# A minibinder for a DUF4352 domain-containing protein

The target is a DUF4352 domain-containing protein from uncultured Acetatifactor sp.

Target sequence: MKIPRSYEEPQEETKDKYHVGDTWENKTLRMTYTSCYEFTEYNQYNAPADGNKIICAEFEFENIGSSDTTVMYTDFHGYADGYEVNQSYAPDGTGMDFSVKMSAGRKGTGKVAFEVPEGAQEIEIEFSPNFWTSENVIFVYE

Starting binder: MKKEAAKELLEELRDRPEKALKKGERIDAMAFGRQLKLILKRFGLKEAIELVDEFQKAAEENPKYVSRGEAKKIIRKIKKKLGLQ

Here is the predicted structure of the unmutated complex.
Amino acid sequence: MKIPRSYEEPQEETKDKYHVGDTWENKTLRMTYTSCYEFTEYNQYNAPADGNKIICAEFEFENIGSSDTTVMYTDFHGYADGYEVNQSYAPDGTGMDFSVKMSAGRKGTGKVAFEVPEGAQEIEIEFSPNFWTSENVIFVYE
Amino acid sequence: MKKEAAKELLEELRDRPEKALKKGERIDAMAFGRQLKLILKRFGLKEAIELVDEFQKAAEENPKYVSRGEAKKIIRKIKKKLGLQ
Repeated sequence: MKIPRSYEEPQEETKDKYHVGDTWENKTLRMTYTSCYEFTEYNQYNAPADGNKIICAEFEFENIGSSDTTVMYTDFHGYADGYEVNQSYAPDGTGMDFSVKMSAGRKGTGKVAFEVPEGAQEIEIEFSPNFWTSENVIFVYE
Repeated sequence: MKKEAAKELLEELRDRPEKALKKGERIDAMAFGRQLKLILKRFGLKEAIELVDEFQKAAEENPKYVSRGEAKKIIRKIKKKLGLQ
């Protein structure tokens, strides 16, 4: 059955969620979600609090624009069942070690980690490529 | 040592819009402040977080978006509060 041409439905907003292996891009940055996993190689000095675990996500970046760009760990935020969670710096390559500066055409990699409740059902990682648009990207931890 | 590492990151955040935006384009003060607080909390620099809270609150009322000049100003205030150059 055909819907009449004069009948218009409101356009609904949808938000894409990205899974391991997916690539997102805007005009200047291409970003591939390369892996995610639980980090268990901590010691007694950097272990998560009782009842929590540490999860990691890894990314590849490419500067597809014409100017220098930087991706920093501060561009990422974590959520567990809708509640914002803290970044973890126990895994190597996180925090200050994640400042990826890329001239035009260059690539880089990055790793972020979060401390989340062991029982968390829906863990999401939000990436904000800049703070002059409303762009955000949701990566699913699974 | 903590303050010097924070200074480098704060300056990177300050410089991003200067590299990317055209004249007159504005930034989201809530998003910018959120990243500032992440840096300050990472290094235990709690004394400057109130400045960021004030910046976000002032911008939230109208308009939410602020100039690059306002972004540079809050970075200057943070550095001054922390005794940085």

All structures and binding changes described here are computational predictions, not experimental observations.

## Around target Phe131 and Trp132

The first variant made the replacements Ala20Met and Leu21Val, where the binder's first helix ends and a loop begins. Both original residues lay against target Trp132. Predicted affinity decreased, and the starting binder remained the working design. The variant could not be placed reliably, but a longer side chain beside a shorter one may have spoiled the fit around the tryptophan.

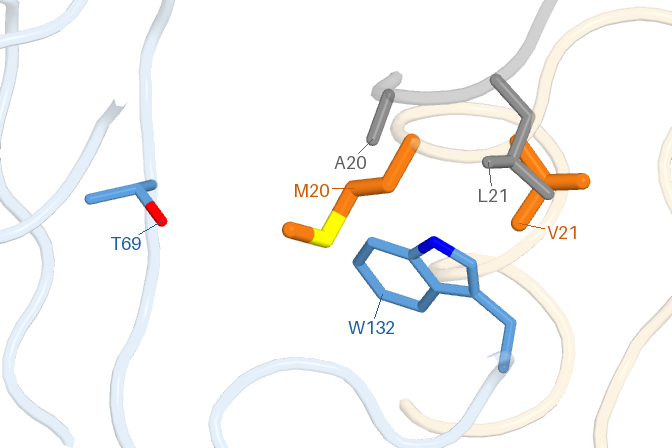
Ala20Met and Leu21Val near target Thr69 and Trp132, with old side chains gray, new ones orange and target residues blue. In every panel, a dashed line is a polar contact in that particular model; the text goes by what most predictions agree on, which may be fewer bonds.

Next came Ile27Val and Phe43Tyr. In the binder's loop, Ile27 touched target Phe131 and Trp132, while Phe43 in helix 2 met target Met96. The pair was predicted to be advantageous and entered the working design. Val27 kept both aromatic partners, whereas Tyr43 only grazed target Tyr73 and Phe98. A few contacts elsewhere disappeared, so the interface offers no clear explanation for the gain.

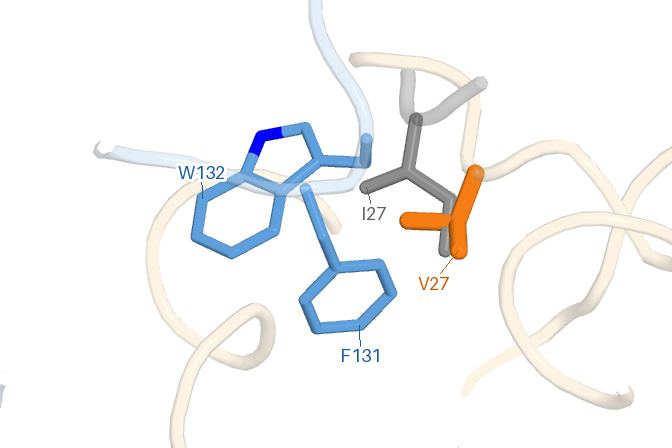
Ile27Val beside target Phe131 and Trp132.

Arg16Leu and Ala20Phe both altered helix 1. Arg16 formed a salt bridge with target Asp75 and touched target Met72 and Trp132, the latter also Ala20's partner. This variant was predicted to bind far worse and was dropped. No dependable complex emerged. Leucine cannot pair with a carboxylate, and phenylalanine may have been too large for the alanine's place.

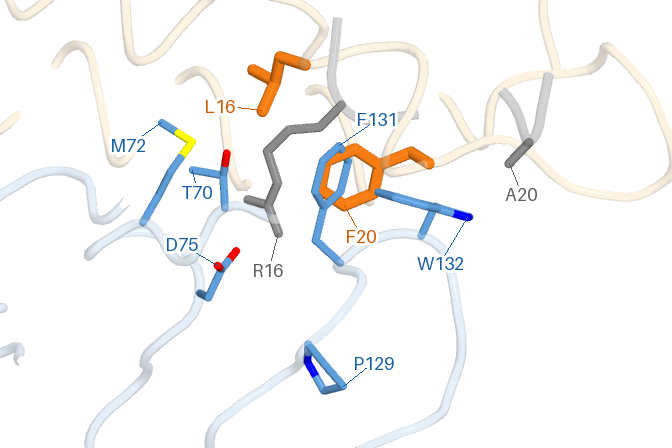
Arg16Leu and Ala20Phe overlaid on the earlier design's pose, near target Asp75, Phe131 and Trp132.

## Helix 2 and its neighbours

Gln35Arg and Leu38Ile changed the middle of helix 2. Gln35 hydrogen-bonded to target Thr74 and touched target Phe131, and Leu38 rested on the same threonine. Predicted affinity decreased, so the working design stood. Arg35 reached target Asp75 and the backbone of target Ser128 and Asn130, and Ile38 touched target Tyr73 and Thr74. However, the binder moved, and its Glu12 lost target Thr70. New local bonds may not compensate for a disturbed overall fit.

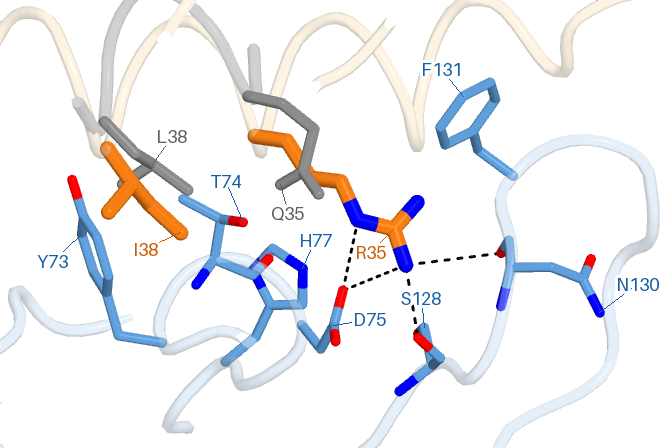
Gln35Arg and Leu38Ile among target Tyr73, Thr74, Asp75, Ser128 and Asn130.

Val27Thr and Tyr43Asn introduced small polar side chains. Val27 sat against target Phe131 and Trp132, and Tyr43 brushed target Tyr73 and Phe98. The combination was predicted to be severely damaging and was discarded. Its binding mode was uncertain. Threonine resembles valine in shape, but its hydroxyl may be unwelcome against aromatic rings, and losing the ring at position 43 could also have mattered.

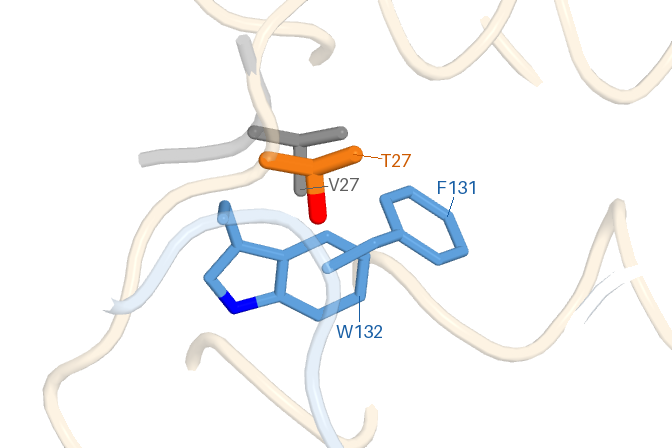
Val27Thr beside target Phe131 and Trp132.

The following variant combined Leu38Phe with Arg42Thr. Leu38 touched target Thr74, while Arg42 lay along target Tyr73 and Tyr89 and paired with target Asp92. Predicted affinity fell sharply, and neither replacement was kept. With no trustworthy structure, the cause is speculative: phenylalanine may have crowded the interface, while threonine is short and a poor helix former.

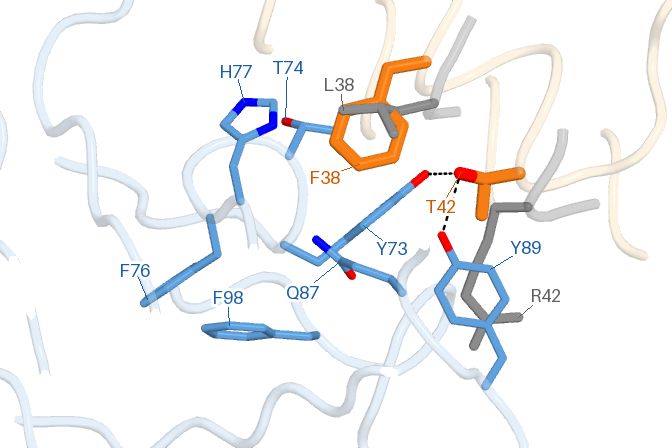
Leu38Phe and Arg42Thr near target Tyr73, Thr74, Gln87 and Tyr89.

Leu13Phe and Arg26Phe added aromatic rings to helix 1 and the loop. Leu13 contacted target Phe131, and Arg26 only skimmed target Trp132. The variant was predicted to bind much worse and was set aside. Phe13 touched target Met72 as well as Phe131, Phe26 remained peripheral, and binder Arg42 lost its salt bridge to target Asp92. These modest changes do not readily explain so large a drop.

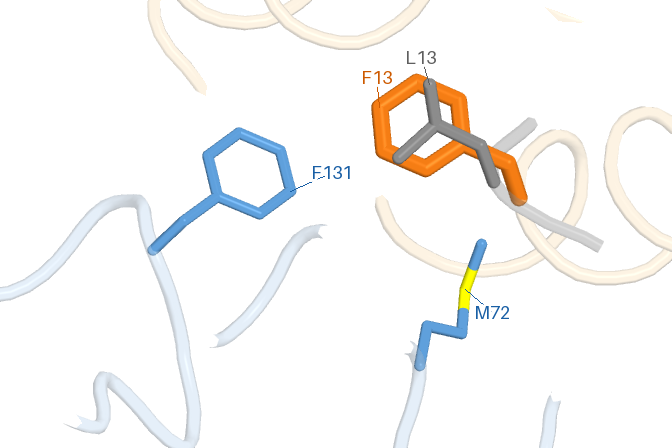
Leu13Phe between target Met72 and Phe131.

Gln35Arg was then paired with Arg42Met. Gln35 still contacted target Thr74 and Phe131, and Arg42 contacted target Tyr73, Tyr89 and Asp92. Predicted affinity increased, and this became the working design. Arg35 formed a salt bridge with target Asp75 and hydrogen bonds to the backbone of target Ser128 and Asn130, while Met42 kept both tyrosine contacts without the charge. Arginine's long reach and multiple donors seem suited to this site. Since Arg35 made similar bonds alongside Ile38, the accompanying replacement probably decided the difference between the two variants.

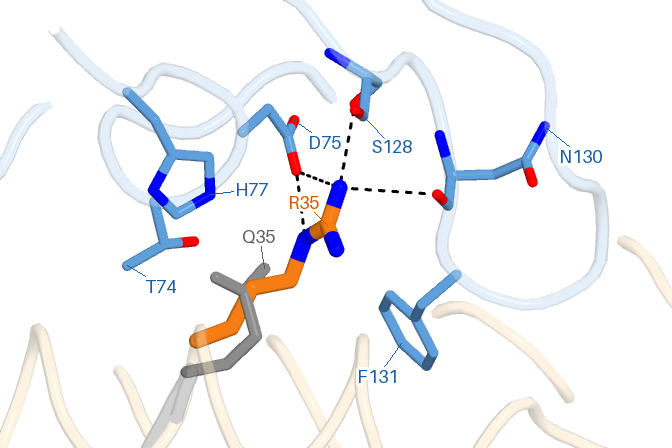
Gln35Arg among target Thr74, Asp75, Ser128, Asn130 and Phe131.

## Both helices around target Tyr73

Leu9Asp and Glu12Leu swapped the arrangement of greasy and acidic side chains on helix 1. Leu9 touched target Met72 and Tyr73. Glu12 touched target Met72, hydrogen-bonded to target Ser99 and paired with target Lys101. The variant was predicted to bind better, and both replacements were carried forward. Asp9 hydrogen-bonded to target Tyr73, while Leu12 settled against target Thr70, Met72 and Lys101. Binder Leu38 and Met42 also gained contact with target Gln87. Covering nonpolar surface may have been worth more than an exposed salt bridge, though neither replacement was tested alone.

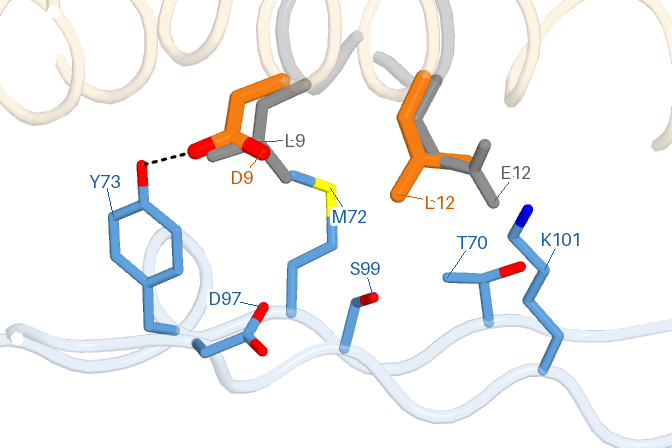
Leu9Asp and Glu12Leu near target Thr70, Met72, Tyr73, Ser99 and Lys101.

Ala31Lys and Leu38Thr made helix 2 more polar. Ala31 lay against target Phe131, and Leu38 against target Tyr73, Thr74 and Gln87. They were predicted to be damaging and were not adopted. Lys31 hydrogen-bonded to target Ser128 and the backbone of target Thr133 and Glu135. Thr38 lost target Gln87 but bonded to target His77, which lost its hydrogen bond to binder Arg34. The new bonds may not have repaid the cost of removing water from polar groups.

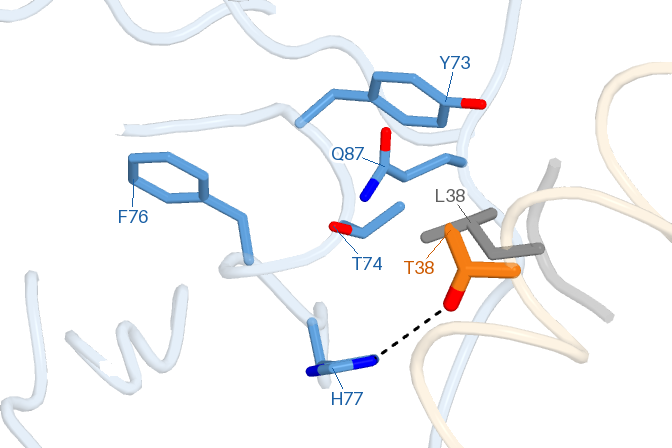
Leu38Thr near target Tyr73, Thr74, His77 and Gln87.

Asp28Leu and Tyr43Met followed. In the loop, Asp28 shared a backbone-to-backbone hydrogen bond with target Phe131, while Tyr43 lightly touched target Tyr73 and Met96. A large decrease in affinity was predicted, leaving the working design unchanged. The complex could not be modelled with confidence. Although Asp28 bound through its backbone, its side chain may have helped shape the loop, and the loss of Tyr43 may also have contributed.

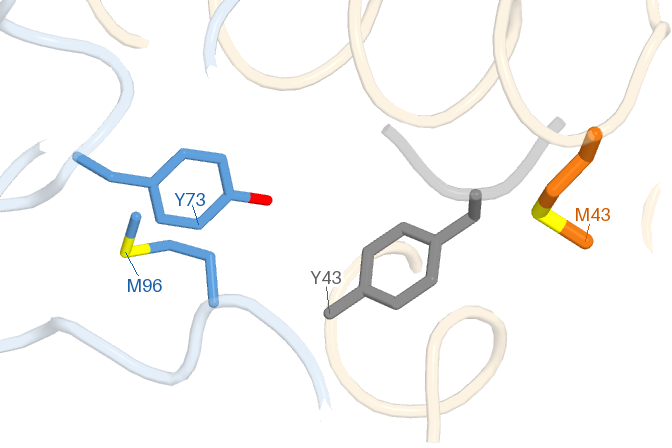
Tyr43Met overlaid on the earlier design's pose, near target Tyr73 and Met96.

Another variant joined Leu38Thr to Ile39Val. Leu38 spanned target Tyr73, Thr74 and Gln87, and Ile39 touched target Thr74. These were predicted to be tolerated, with essentially no change, and were not retained. Thr38 kept target Tyr73 and Thr74, while Val39 barely reached them. Smaller side chains thus seemed acceptable here, which points tentatively to Lys31 as the problem in the earlier Thr38 variant.

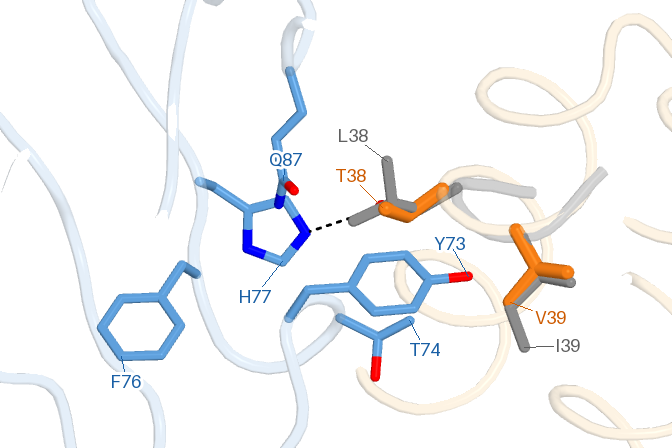
Leu38Thr and Ile39Val near target Tyr73, Thr74 and Gln87.

## The charged contacts and the loops

Arg16Met came together with Phe32Tyr. Arg16 paired with target Asp75, bonded to the backbone of target Thr70 and Pro129, and lay against target Phe131 and Trp132. Phe32, in helix 2, touched target Phe131. Predicted affinity dropped steeply, and the variant was abandoned. Tyr32 preserved its contact, but Met16 kept only target Phe131, and binder Pro17 lost both aromatic partners. Methionine offers length without charge or hydrogen-bond donors, a likely reason for the loss.

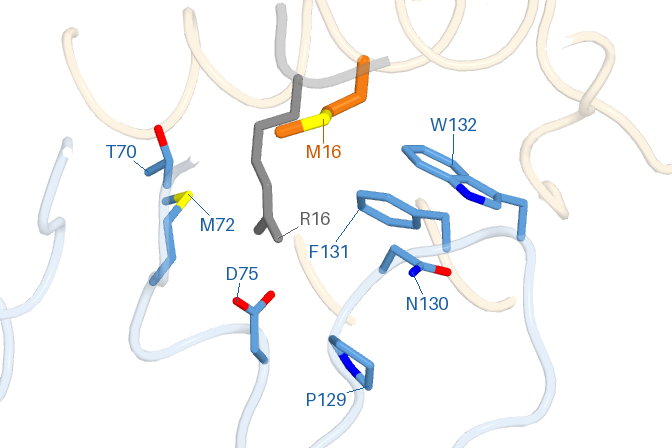
Arg16Met near target Thr70, Asp75, Pro129, Phe131 and Trp132.

Asp9Leu restored an original residue, and Arg35Tyr accompanied it. Asp9 hydrogen-bonded to target Tyr73, while Arg35 engaged target Asp75 and the backbone of target Ser128 and Asn130. The pair was predicted to bind far worse and was rejected. No convincing placement was found. Leu9 had been compatible with earlier designs, so suspicion falls mainly on the rigid, uncharged tyrosine, which could not reproduce arginine's network.

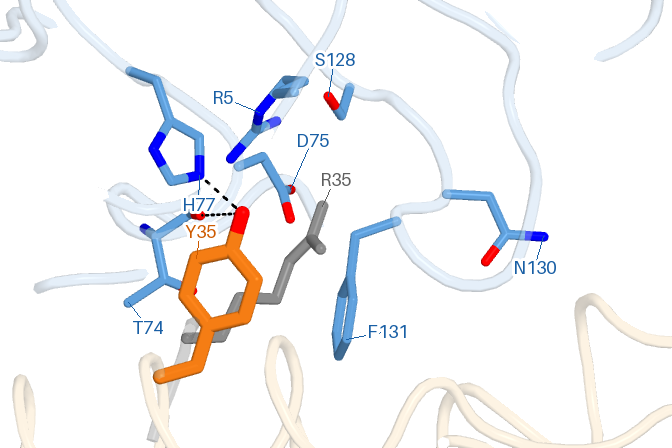
Arg35Tyr near target Thr74, Asp75, Ser128 and Asn130.

Phe32Tyr was next combined with Tyr65Arg. Phe32 touched target Phe131, whereas Tyr65, in a later binder loop, had no consistent target partner. Predicted affinity was about the same, so the working design stayed. Tyr32 kept its contact, and Arg65 bonded to the backbone of target Trp132 without evident benefit. The apparent tolerance of Tyr32 strengthens the case that losing Arg16 caused the earlier drop.

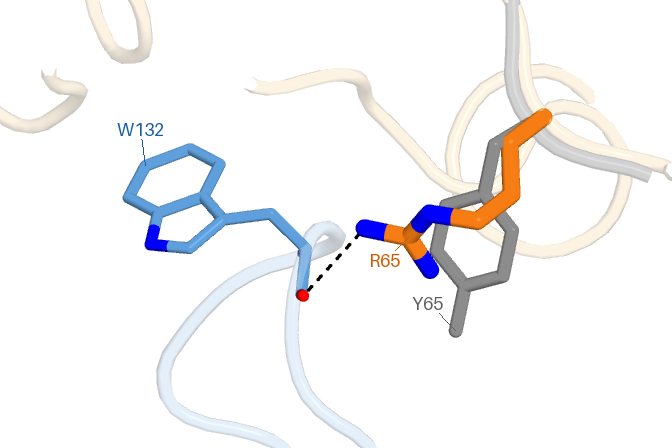
Tyr65Arg beside target Trp132.

Asp28Glu and Ile39Leu were chemically conservative replacements. Asp28 made its backbone bond with target Phe131, and Ile39 rested on target Thr74. They were predicted to be highly damaging and were left behind. Glu28 kept the bond and added contact with target Trp132, but Leu39 only brushed target Tyr73 and Thr74. Binder Arg16 lost its bond to target Pro129, and binder Pro17 lost target Trp132, suggesting that small shape changes had unsettled helix 1.

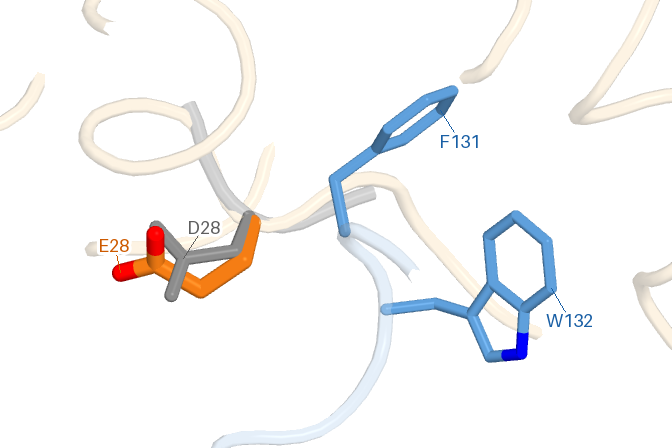
Asp28Glu beside target Phe131 and Trp132.

Ala20Asn and Val27Leu altered residues touching target Trp132 and Phe131, respectively. The predicted effect was neutral, and the working design was kept. Both new side chains held the same partners, although binder Arg16 lost its backbone bond to target Thr70. Position 27 therefore seemed to accept several aliphatic shapes, and position 20 a modestly sized polar residue.

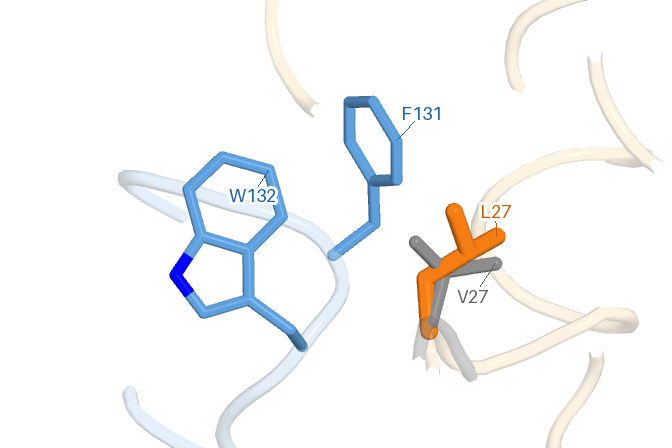
Val27Leu beside target Phe131 and Trp132.

Leu21Val was paired with Arg34His. Leu21 touched target Trp132. From helix 2, Arg34 hydrogen-bonded to target His77 and Tyr79 and formed salt bridges with target Glu84 and Glu126. Predicted affinity decreased greatly, and the pair was discarded. Val21 still reached the tryptophan, but His34 only touched target His77 and hydrogen-bonded to target Glu84. A shorter, mostly neutral histidine probably cannot satisfy this acidic patch, though Val21 also appeared in an earlier unfavorable variant and may share the blame.

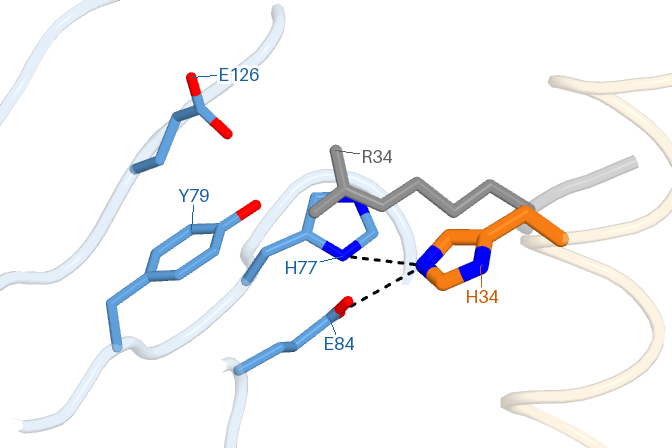
Arg34His among target His77, Tyr79, Glu84 and Glu126.

Asp28Val and Met42Ile introduced beta-branched residues. Asp28 bonded to the backbone of target Phe131, and Met42 touched target Gln87 and Met96. This variant was predicted to bind much worse and was not kept. Val28 lay against target Phe131 and Trp132 but lost the backbone bond, and Ile42 met target Tyr73, Tyr89 and Met96. Binder Leu13 and Arg16 also lost contacts. Every variant replacing Asp28 fared poorly, consistent with a role in shaping the loop, although each carried another change.

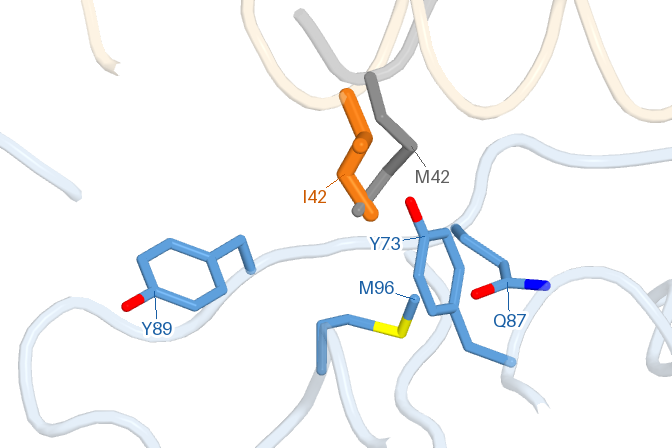
Met42Ile near target Tyr73, Gln87, Tyr89 and Met96.

## The whole interface

The best design carried Leu9Asp, Glu12Leu, Ile27Val, Gln35Arg, Arg42Met and Phe43Tyr. It was predicted to bind far better than the starting binder, with a confidently modelled interface.

Final binder: MKKEAAKEDLELLRDRPEKALKKGERVDAMAFGRRLKLILKMYGLKEAIELVDEFQKAAEENPKYVSRGEAKKIIRKIKKKLGLQ

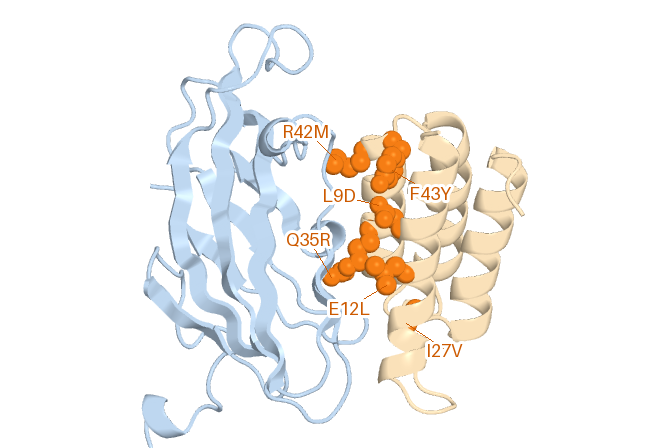
The final complex, with the target pale blue, the binder pale orange and side chains that differ from the start as orange spheres.

The predictions favor a largely nonpolar cradle for target Phe131 and Trp132, built from binder Leu13, Pro17, Ala20, Leu21, Val27, Ala31 and Phe32, with Asp28 supplying a backbone bond. Around it, they favor arginines at binder positions 16 and 35 for target Asp75 and nearby backbone groups, and at 34 for target Glu84 and Glu126. Farther out, the preferred combination has Asp9 at target Tyr73, Leu12 over target Met72, Leu38 and Ile39 at target Thr74, flexible Met42 near target Gln87 and Met96, and tyrosine at 43.

Because replacements came in pairs, individual preferences remain inferences. The predictions argue against removing those arginines, replacing Asp28 or Tyr43, making position 27 polar, or putting large side chains at 13, 20, 31 or 38. Extra contacts often failed to improve predicted affinity, especially when established ones were lost.